Interviewer: The target is a bacterial DUF4258 domain-containing protein, with this sequence: MDCQNLVFSSHAIQQMFLRRISKNEVQAVVAYGEVIDQRPDDTPFPSYLLLYIVGGQPLHVVFSYDESTDTGYVVTAYIPDPRIWQDDFRTRR

The starting binder is a nanobody: QVQLVESGGALVQPGGSLRLSCAASGFTVSDYTMRWYRQAPGKEREWVAGIHVIGGPTKYEDSVKGRFTISRDDARNTVYLQMNSLKPEDTAVYYCAKASWDDGGYYNEYWGQGTQVTVSS

Predicted starting complex, target first:
């Protein structure tokens, strides 16, 4: 996903801190990540679940996009739980 | 425990105004995208308005645009829907909703019980 502006929610910052996920890692997921789930009808903006492997660790980022301002919103970020996700971290068990 | 309690629904004449309130507990409204939906008798629930978690950008269904305004009051943990220039076709039960992705990657919506708005002469 490519956008002019990237904004983090207070919730996302808090969760990144607790999970030790850096802004640089999230930026990499947004820039290079694969869309593994999406809500194109989400309101007010479509939302996406992105996957990227950073330093051997899978990361998931929930990303919302306002095309009118070319602004990406980082809603949350987490390390996918292998009890929920298959070994590829893109398909739920 | 997440709870959403809508209030402010009433019987009004066409052209009238109402403000609906959605009091939230168990979460902070400014941390989530919040929405209003409505359901008229015999019809499917339809989206009316949304306010985004980050920065508060708003969007509206076309038939209410310019007449309805969604807003929130973080101090009261409450979401509002200001409805102006009401029409009989706005008659419905109005629901407040909390939308979120959880840490398992699931998308969830939580709904209140609704408040009845009736626009009739």
């Amino acid at each position: 996903m490519d956008c002019q502006n990237l904004v983090f929610s207070s919730h996302a910052i808090q969760q990144m801190f607790l999970r030790r996920i850096s802004k640089n890692e999230v930026q990499a997921v947004v820039a290079y990540g694969e869309v593994i789930d999406q809500r194109p009808d989400d309101t007010p903006f479509p939302s996406y679940l992105l996957l990227y492997i950073v330093g051997g660790q899978p990361l998931h980022v929930v990303f919302s996009y306002d095309e009118s301002t070319d602004t990406g919103y980082v809603v949350t970020a987490y390390i996918p739980d292998p009890r929920i996700w298959q070994d590829d971290f893109r398909t739920r068990r | 425990q997440v709870q959403l309690v809508e209030s402010g629904g009433a019987l009004v004449q066409p052209g009238g105004s109402l403000r609906l309130s959605c009091a939230a507990s168990g979460f902070t409204v400014s941390d989530y995208t919040m929405r209003w939906y409505r359901q008229a008798p015999g019809k499917e629930r339809e989206w009316v308005a949304g306010i985004h978690v980050i920065g508060g950008p708003t969007k509206y269904e076309d038939s209410v645009k310019g007449r309805f305004t969604i807003s929130r009051d973080d101090a009261r943990n409450t979401v509002y829907l200001q409805m102006n220039s009401l029409k009989p076709e706005d008659t419905a039960v109005y629901y407040c909703a909390k939308a979120s992705w959880d840490d398992g990657g699931y998308y969830n919506e939580y709904w209140g019980q609704g408040t009845q708005v009736t626009v009739s002469s």

Where do they meet?

Designer: Every structure and binding effect here is a prediction, and none has been measured. Residues are numbered sequentially along each chain, not by an antibody scheme.

The nanobody's CDR3 loop lays Trp101 across target strand residues, including Leu49 and Val62, and reaches the target's Arg19, Tyr78 and Arg92. CDR2 meets the target's Ser9, Phe45 and Tyr73. The binder's Arg35 forms a salt bridge with target Asp42, and its framework Trp47 hydrogen-bonds to target Thr43.

Interviewer: What does Ile54Asp do in CDR2?

Designer: It is predicted to strengthen binding, and this mutant becomes the working design. Isoleucine rests against the target's Ser9 and Tyr73. Aspartate gives up Tyr73 but hydrogen-bonds to the backbone and side chain of target Ser10. That serine sits at the start of a helix, where a carboxylate is often a good partner for exposed backbone NH groups. The binder's Asp31 also gains a hydrogen bond to target His11, and its Val53 settles against target Ser9.

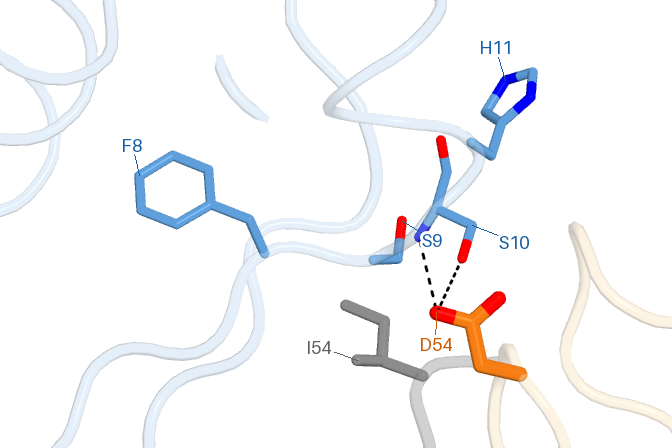
Ile54Asp near target Ser9, Ser10 and His11, with the old side chain in gray overlaid on the new pose, the new one in orange and target residues in blue. Each close-up shows one of several predicted models, with close polar atoms joined by dashes; the description keeps to bonds found in a majority of the models.

Interviewer: And Trp101Lys, in CDR3?

Designer: That mutant is predicted to bind far worse. Tryptophan spans the target's Asp37, Gln38, Arg39, Ser47, Leu49 and Val62, and hydrogen-bonds to Ser47. With lysine, no reliable arrangement of the complex emerges, so I can only infer that a thin, charged chain cannot replace the broad ring.

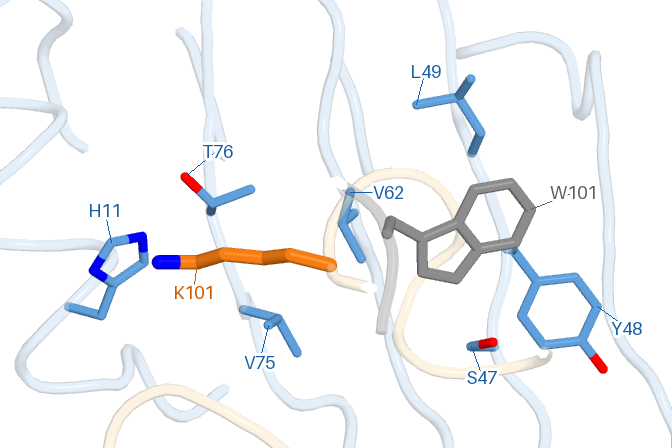
Trp101Lys laid onto the earlier pose, with target Ser47, Leu49 and Val62.

Interviewer: What about Trp101Asn?

Designer: Predicted binding is again much weaker, and the binder cannot be placed with confidence. Asparagine is neutral and can form hydrogen bonds, which suggests that the trouble goes beyond lysine's charge to the loss of the ring over target Leu49 and Val62.

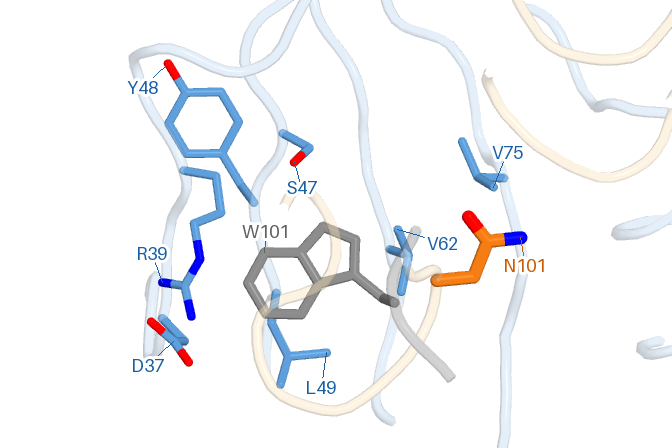
Trp101Asn laid onto the earlier pose, with target Arg39, Ser47, Leu49 and Val62.

Interviewer: And Trp101Ala?

Designer: It too is predicted to weaken binding greatly. Of tryptophan's target partners, alanine reaches only Val62, and the binder's Tyr107 loses its hydrogen bond to target Asp42. Tryptophan, which stays, may both cover the strands and support the rest of its loop.

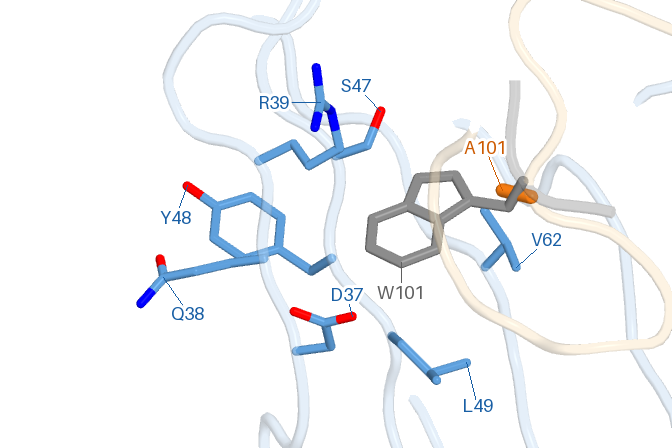
Trp101Ala with target Asp37, Arg39, Ser47, Leu49 and Val62.

Interviewer: How do Gly104Leu and Gly105Lys fare together in CDR3?

Designer: The pair is predicted to bind far worse and is dropped. Gly104 only grazes the target's Tyr78, Ile84, Trp85 and Arg92, while the backbone of Gly105 hydrogen-bonds to Tyr78 and Arg92. The mutant has no trustworthy pose. Added bulk might distort the loop, or lysine might repel Arg92, but neither mutation can be singled out.

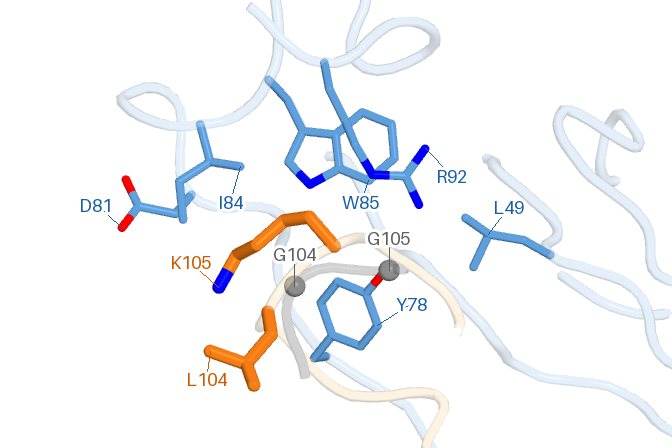
Gly104Leu and Gly105Lys with target Tyr78, Ile84, Trp85 and Arg92.

Interviewer: What happens with Tyr107Gln, further along that loop?

Designer: The prediction is weaker binding, so tyrosine stays. Glutamine keeps the hydrogen bond to target Asp42 but loses the ring's packing against that residue and target Arg39. The binder's Asp31 also loses its bond to target His11, and its Trp101 parts from target Gln38. Hydrogen bonding alone seems insufficient at this position.

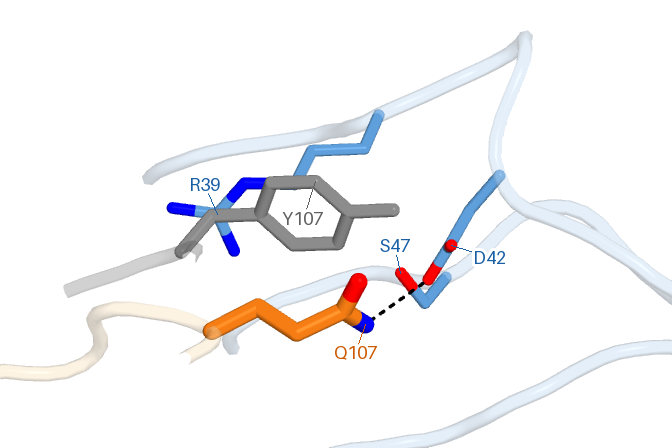
Tyr107Gln with target Arg39, Asp42 and Ser47.

Interviewer: What about Asp54Ile with Ser100Asp?

Designer: Together they are predicted to weaken binding sharply, and neither is kept. Isoleucine lies against the target's Val7, Phe8, Ser9 and Tyr73, but the hydrogen bonds to Ser10 disappear, as does the one from binder Asp31 to target His11. Undoing the earlier gain probably explains part of the drop. Position 100, in CDR3, has no lasting target contact as either residue, so the contacts leave its share unclear.

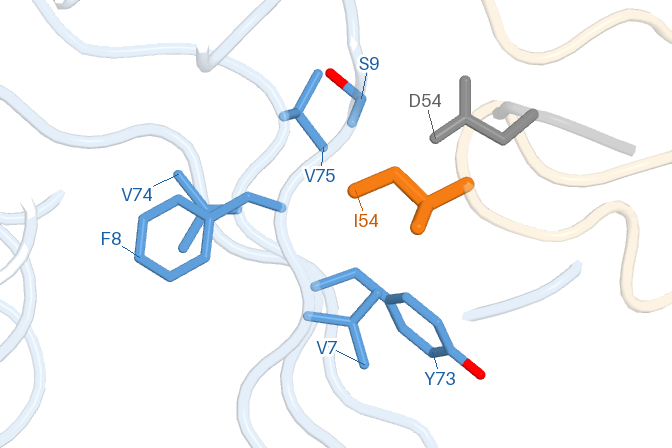
Asp54Ile with target Val7, Phe8, Ser9 and Tyr73, the old binder laid onto the new pose.

Interviewer: And Tyr106Arg in CDR3?

Designer: Predicted binding is essentially unchanged, and the working design keeps tyrosine. The ring leans on the target's Ile84 and Arg92, whereas arginine hardly reaches them. In this setting, that packing appears to add little.

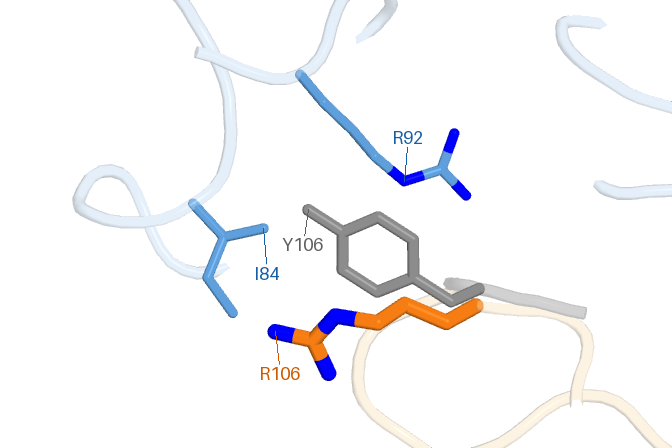
Tyr106Arg with target Ile84 and Arg92.

Interviewer: What does Gly104Asn do?

Designer: This mutant is predicted to bind better and becomes the working design. Where glycine only skims the surface, asparagine fits against target Ile84 and gains a backbone hydrogen bond with target Trp85. These contacts apparently outweigh the loss of binder Asp31's bond to target His11. So position 104 can take a side chain, although that does not tell us whether leucine alone would fit.

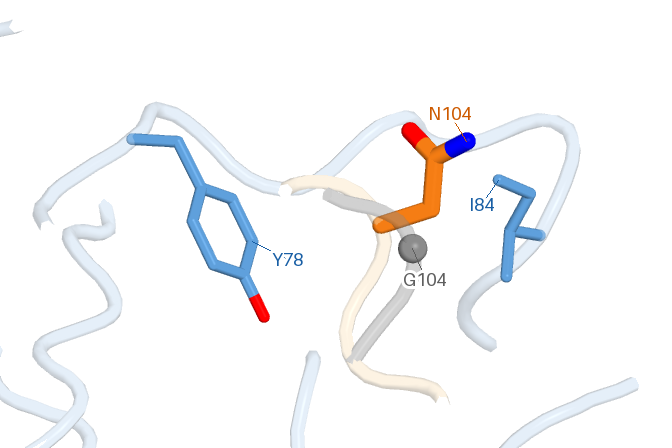
Gly104Asn with target Tyr78 and Ile84.

Interviewer: How about Tyr32Phe in CDR1 with Asp103Glu in CDR3?

Designer: Binding is predicted to weaken, so the pair is set aside. Asp103 forms a salt bridge with target Arg19 and a hydrogen bond with target Thr76. The longer glutamate keeps the bridge but trades Thr76 for packing against target Tyr78, and binder Asn104 loses its bond with target Trp85. Position 32 makes no stable contact either way. The extra length at 103 is a plausible cause, though it is not isolated here.

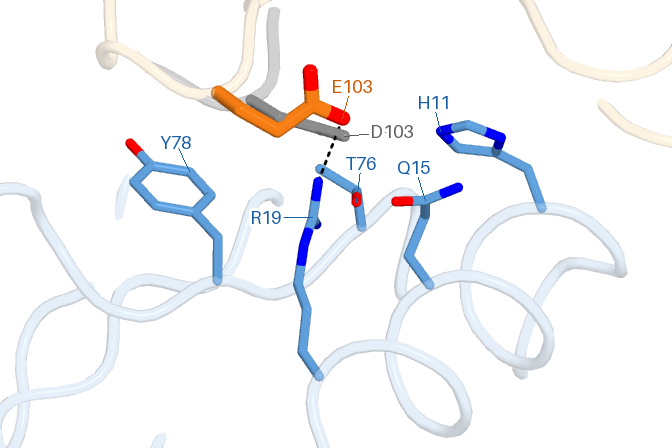
Asp103Glu with target Arg19, Thr76 and Tyr78.

Interviewer: And Asp103Leu alone?

Designer: It is predicted to bind worse, and aspartate stays. Leucine can form neither the salt bridge to target Arg19 nor the hydrogen bond to target Thr76, and it only brushes Arg19 and nearby Tyr78. Binder Asp31 regains its bond to target His11, evidently without making up the difference. This spot seems to suit a short, acidic side chain.

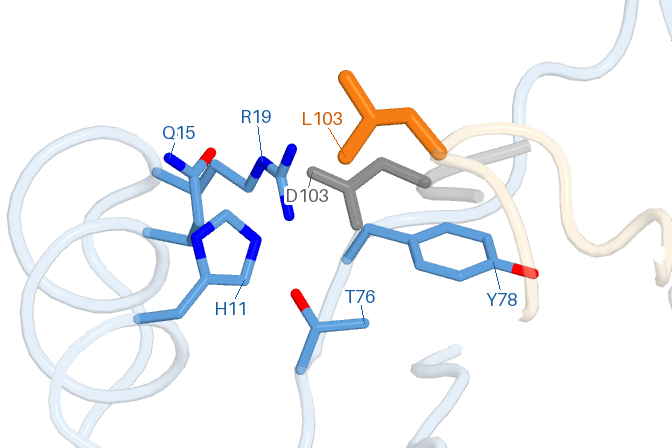
Asp103Leu with target Arg19, Thr76 and Tyr78.

Interviewer: What does Tyr106Arg do now that the binder carries Asn104?

Designer: This time it is predicted to weaken binding, so tyrosine remains. Arginine loses the contact with target Ile84 and lies against target Arg92, bringing positive charges together. Earlier it scarcely touched Arg92. Asn104 may hold the loop so that repulsion is harder to escape, which would explain why the same mutation fares differently.

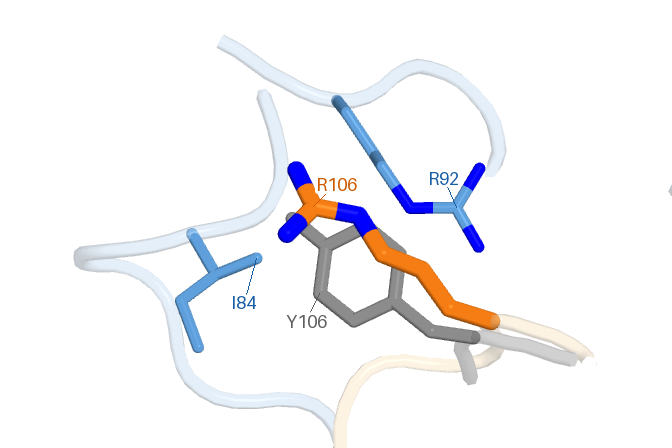
Tyr106Arg beside target Ile84 and Arg92.

Interviewer: What about Trp101Gln with Tyr107Trp?

Designer: That mutant is predicted to bind far worse and is not carried forward. The new Trp107 takes over much of Trp101's patch, including target Ser47, Leu49 and Val62, while Gln101 moves to target Val75 and Thr76. But position 107 gives up target Asp42, and the binder's Asp103 and Asn104 lose their hydrogen bonds to target Thr76 and Trp85. Binder Arg35 also ends up near the like-charged target Arg39. Filling the patch from another position appears to pull the loop out of register.

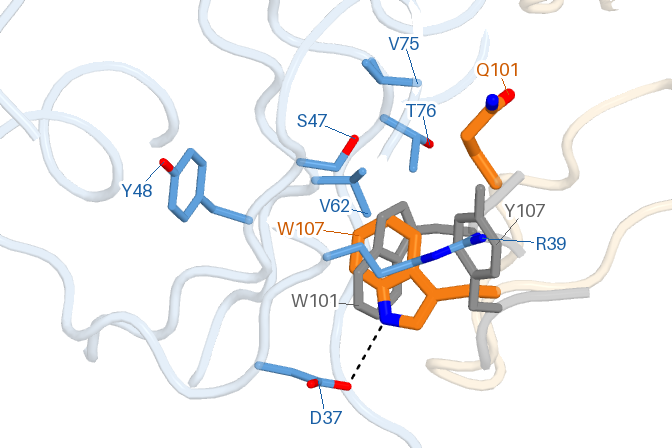
Trp101Gln and Tyr107Trp with target Asp37, Arg39, Ser47, Val62, Val75 and Thr76.

Interviewer: How does His52Leu fare in CDR2?

Designer: Weaker binding is predicted, so histidine is retained. Leucine still meets the target's Pro44 and Tyr73 but loses Phe45 and the hydrogen bond to Ser64. Binder Asp54 also loses its packing against target Ser9 and its bond to the Ser10 backbone. The flat, polar ring probably helps seat CDR2.

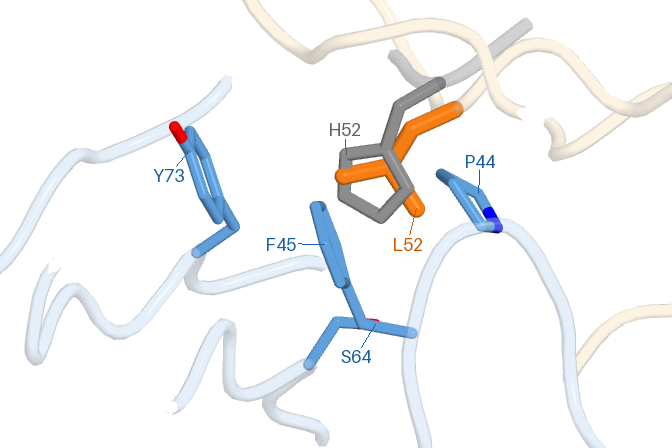
His52Leu with target Pro44, Phe45, Ser64 and Tyr73.

Interviewer: And Tyr32Phe with Thr33Ser, both in CDR1?

Designer: The pair is predicted to strengthen binding, and both join the working design. Position 32 still has no steady target partner, and position 33 only grazes target Thr43 and Pro44 before and after. The mutations remove a hydroxyl and a methyl group respectively, but the contacts do not explain the gain, and neither can take the credit alone.

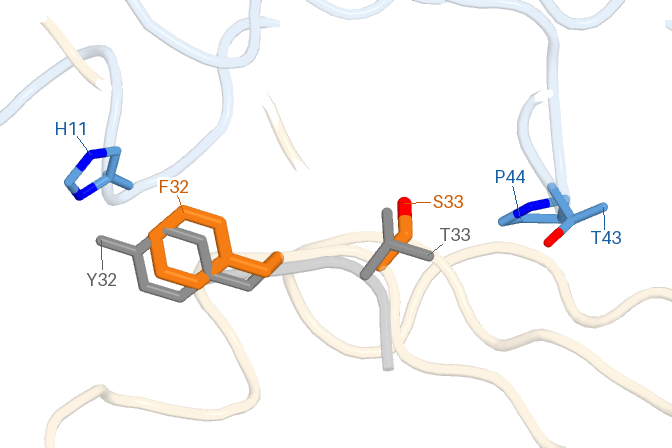
Tyr32Phe and Thr33Ser with target His11, Thr43 and Pro44.

Interviewer: What does Asp54Tyr do?

Designer: It is predicted to weaken binding greatly, so aspartate stays. Tyrosine makes only glancing contact with target Ser9 and Ser10, and the hydrogen bonds to Ser10 vanish, although binder Asp103 gains packing against target Thr76. As with isoleucine, a bulkier, less polar residue seems a poor substitute for a carboxylate at this helix end.

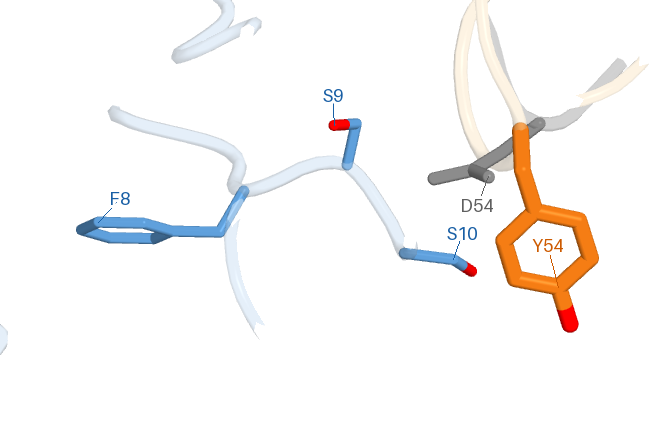
Asp54Tyr with target Phe8, Ser9 and Ser10.

Interviewer: Which design comes out best overall?

Designer: The one carrying Tyr32Phe, Thr33Ser, Ile54Asp and Gly104Asn. It is predicted to bind far better than the starting nanobody, with a confidently modelled interface.

Its sequence is: QVQLVESGGALVQPGGSLRLSCAASGFTVSDFSMRWYRQAPGKEREWVAGIHVDGGPTKYEDSVKGRFTISRDDARNTVYLQMNSLKPEDTAVYYCAKASWDDNGYYNEYWGQGTQVTVSS

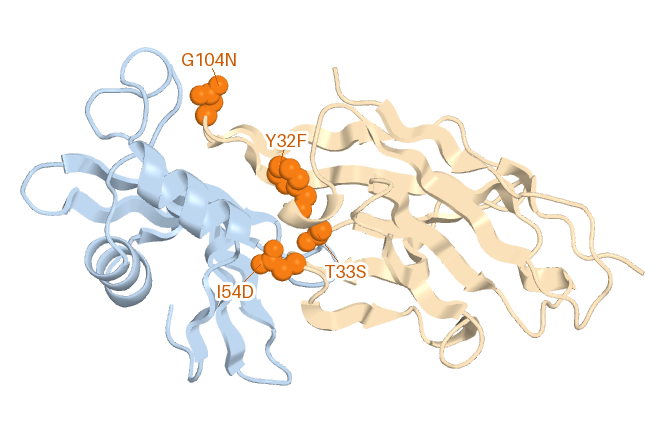
The whole final complex, with the target in pale blue, the binder in pale orange and side chains that differ from the start as orange spheres.

Interviewer: So what does this target want from a binder?

Designer: The predictions favor tryptophan at binder position 101, covering the target's strands, with tyrosine at 107 against target Arg39 and Asp42. Around those rings they favor closely matched polar residues: aspartate at 54 for target Ser10, histidine at 52 for target Ser64, aspartate at 103 for target Arg19 and Thr76, and asparagine at 104 for target Ile84 and Trp85.

The binder's Phe32 and Ser33 are favored as a pair, for unclear reasons. Its Gly105 makes backbone hydrogen bonds and seems worth keeping, though it is never changed alone. Its Arg35 and Trp47 hold the target's Asp42 and Thr43, but no mutant tests them.

The predictions argue against replacing or relocating Trp101, swapping the polar residues at 52, 54 or 103 for hydrophobic ones, and bringing a positive charge close to target Arg92.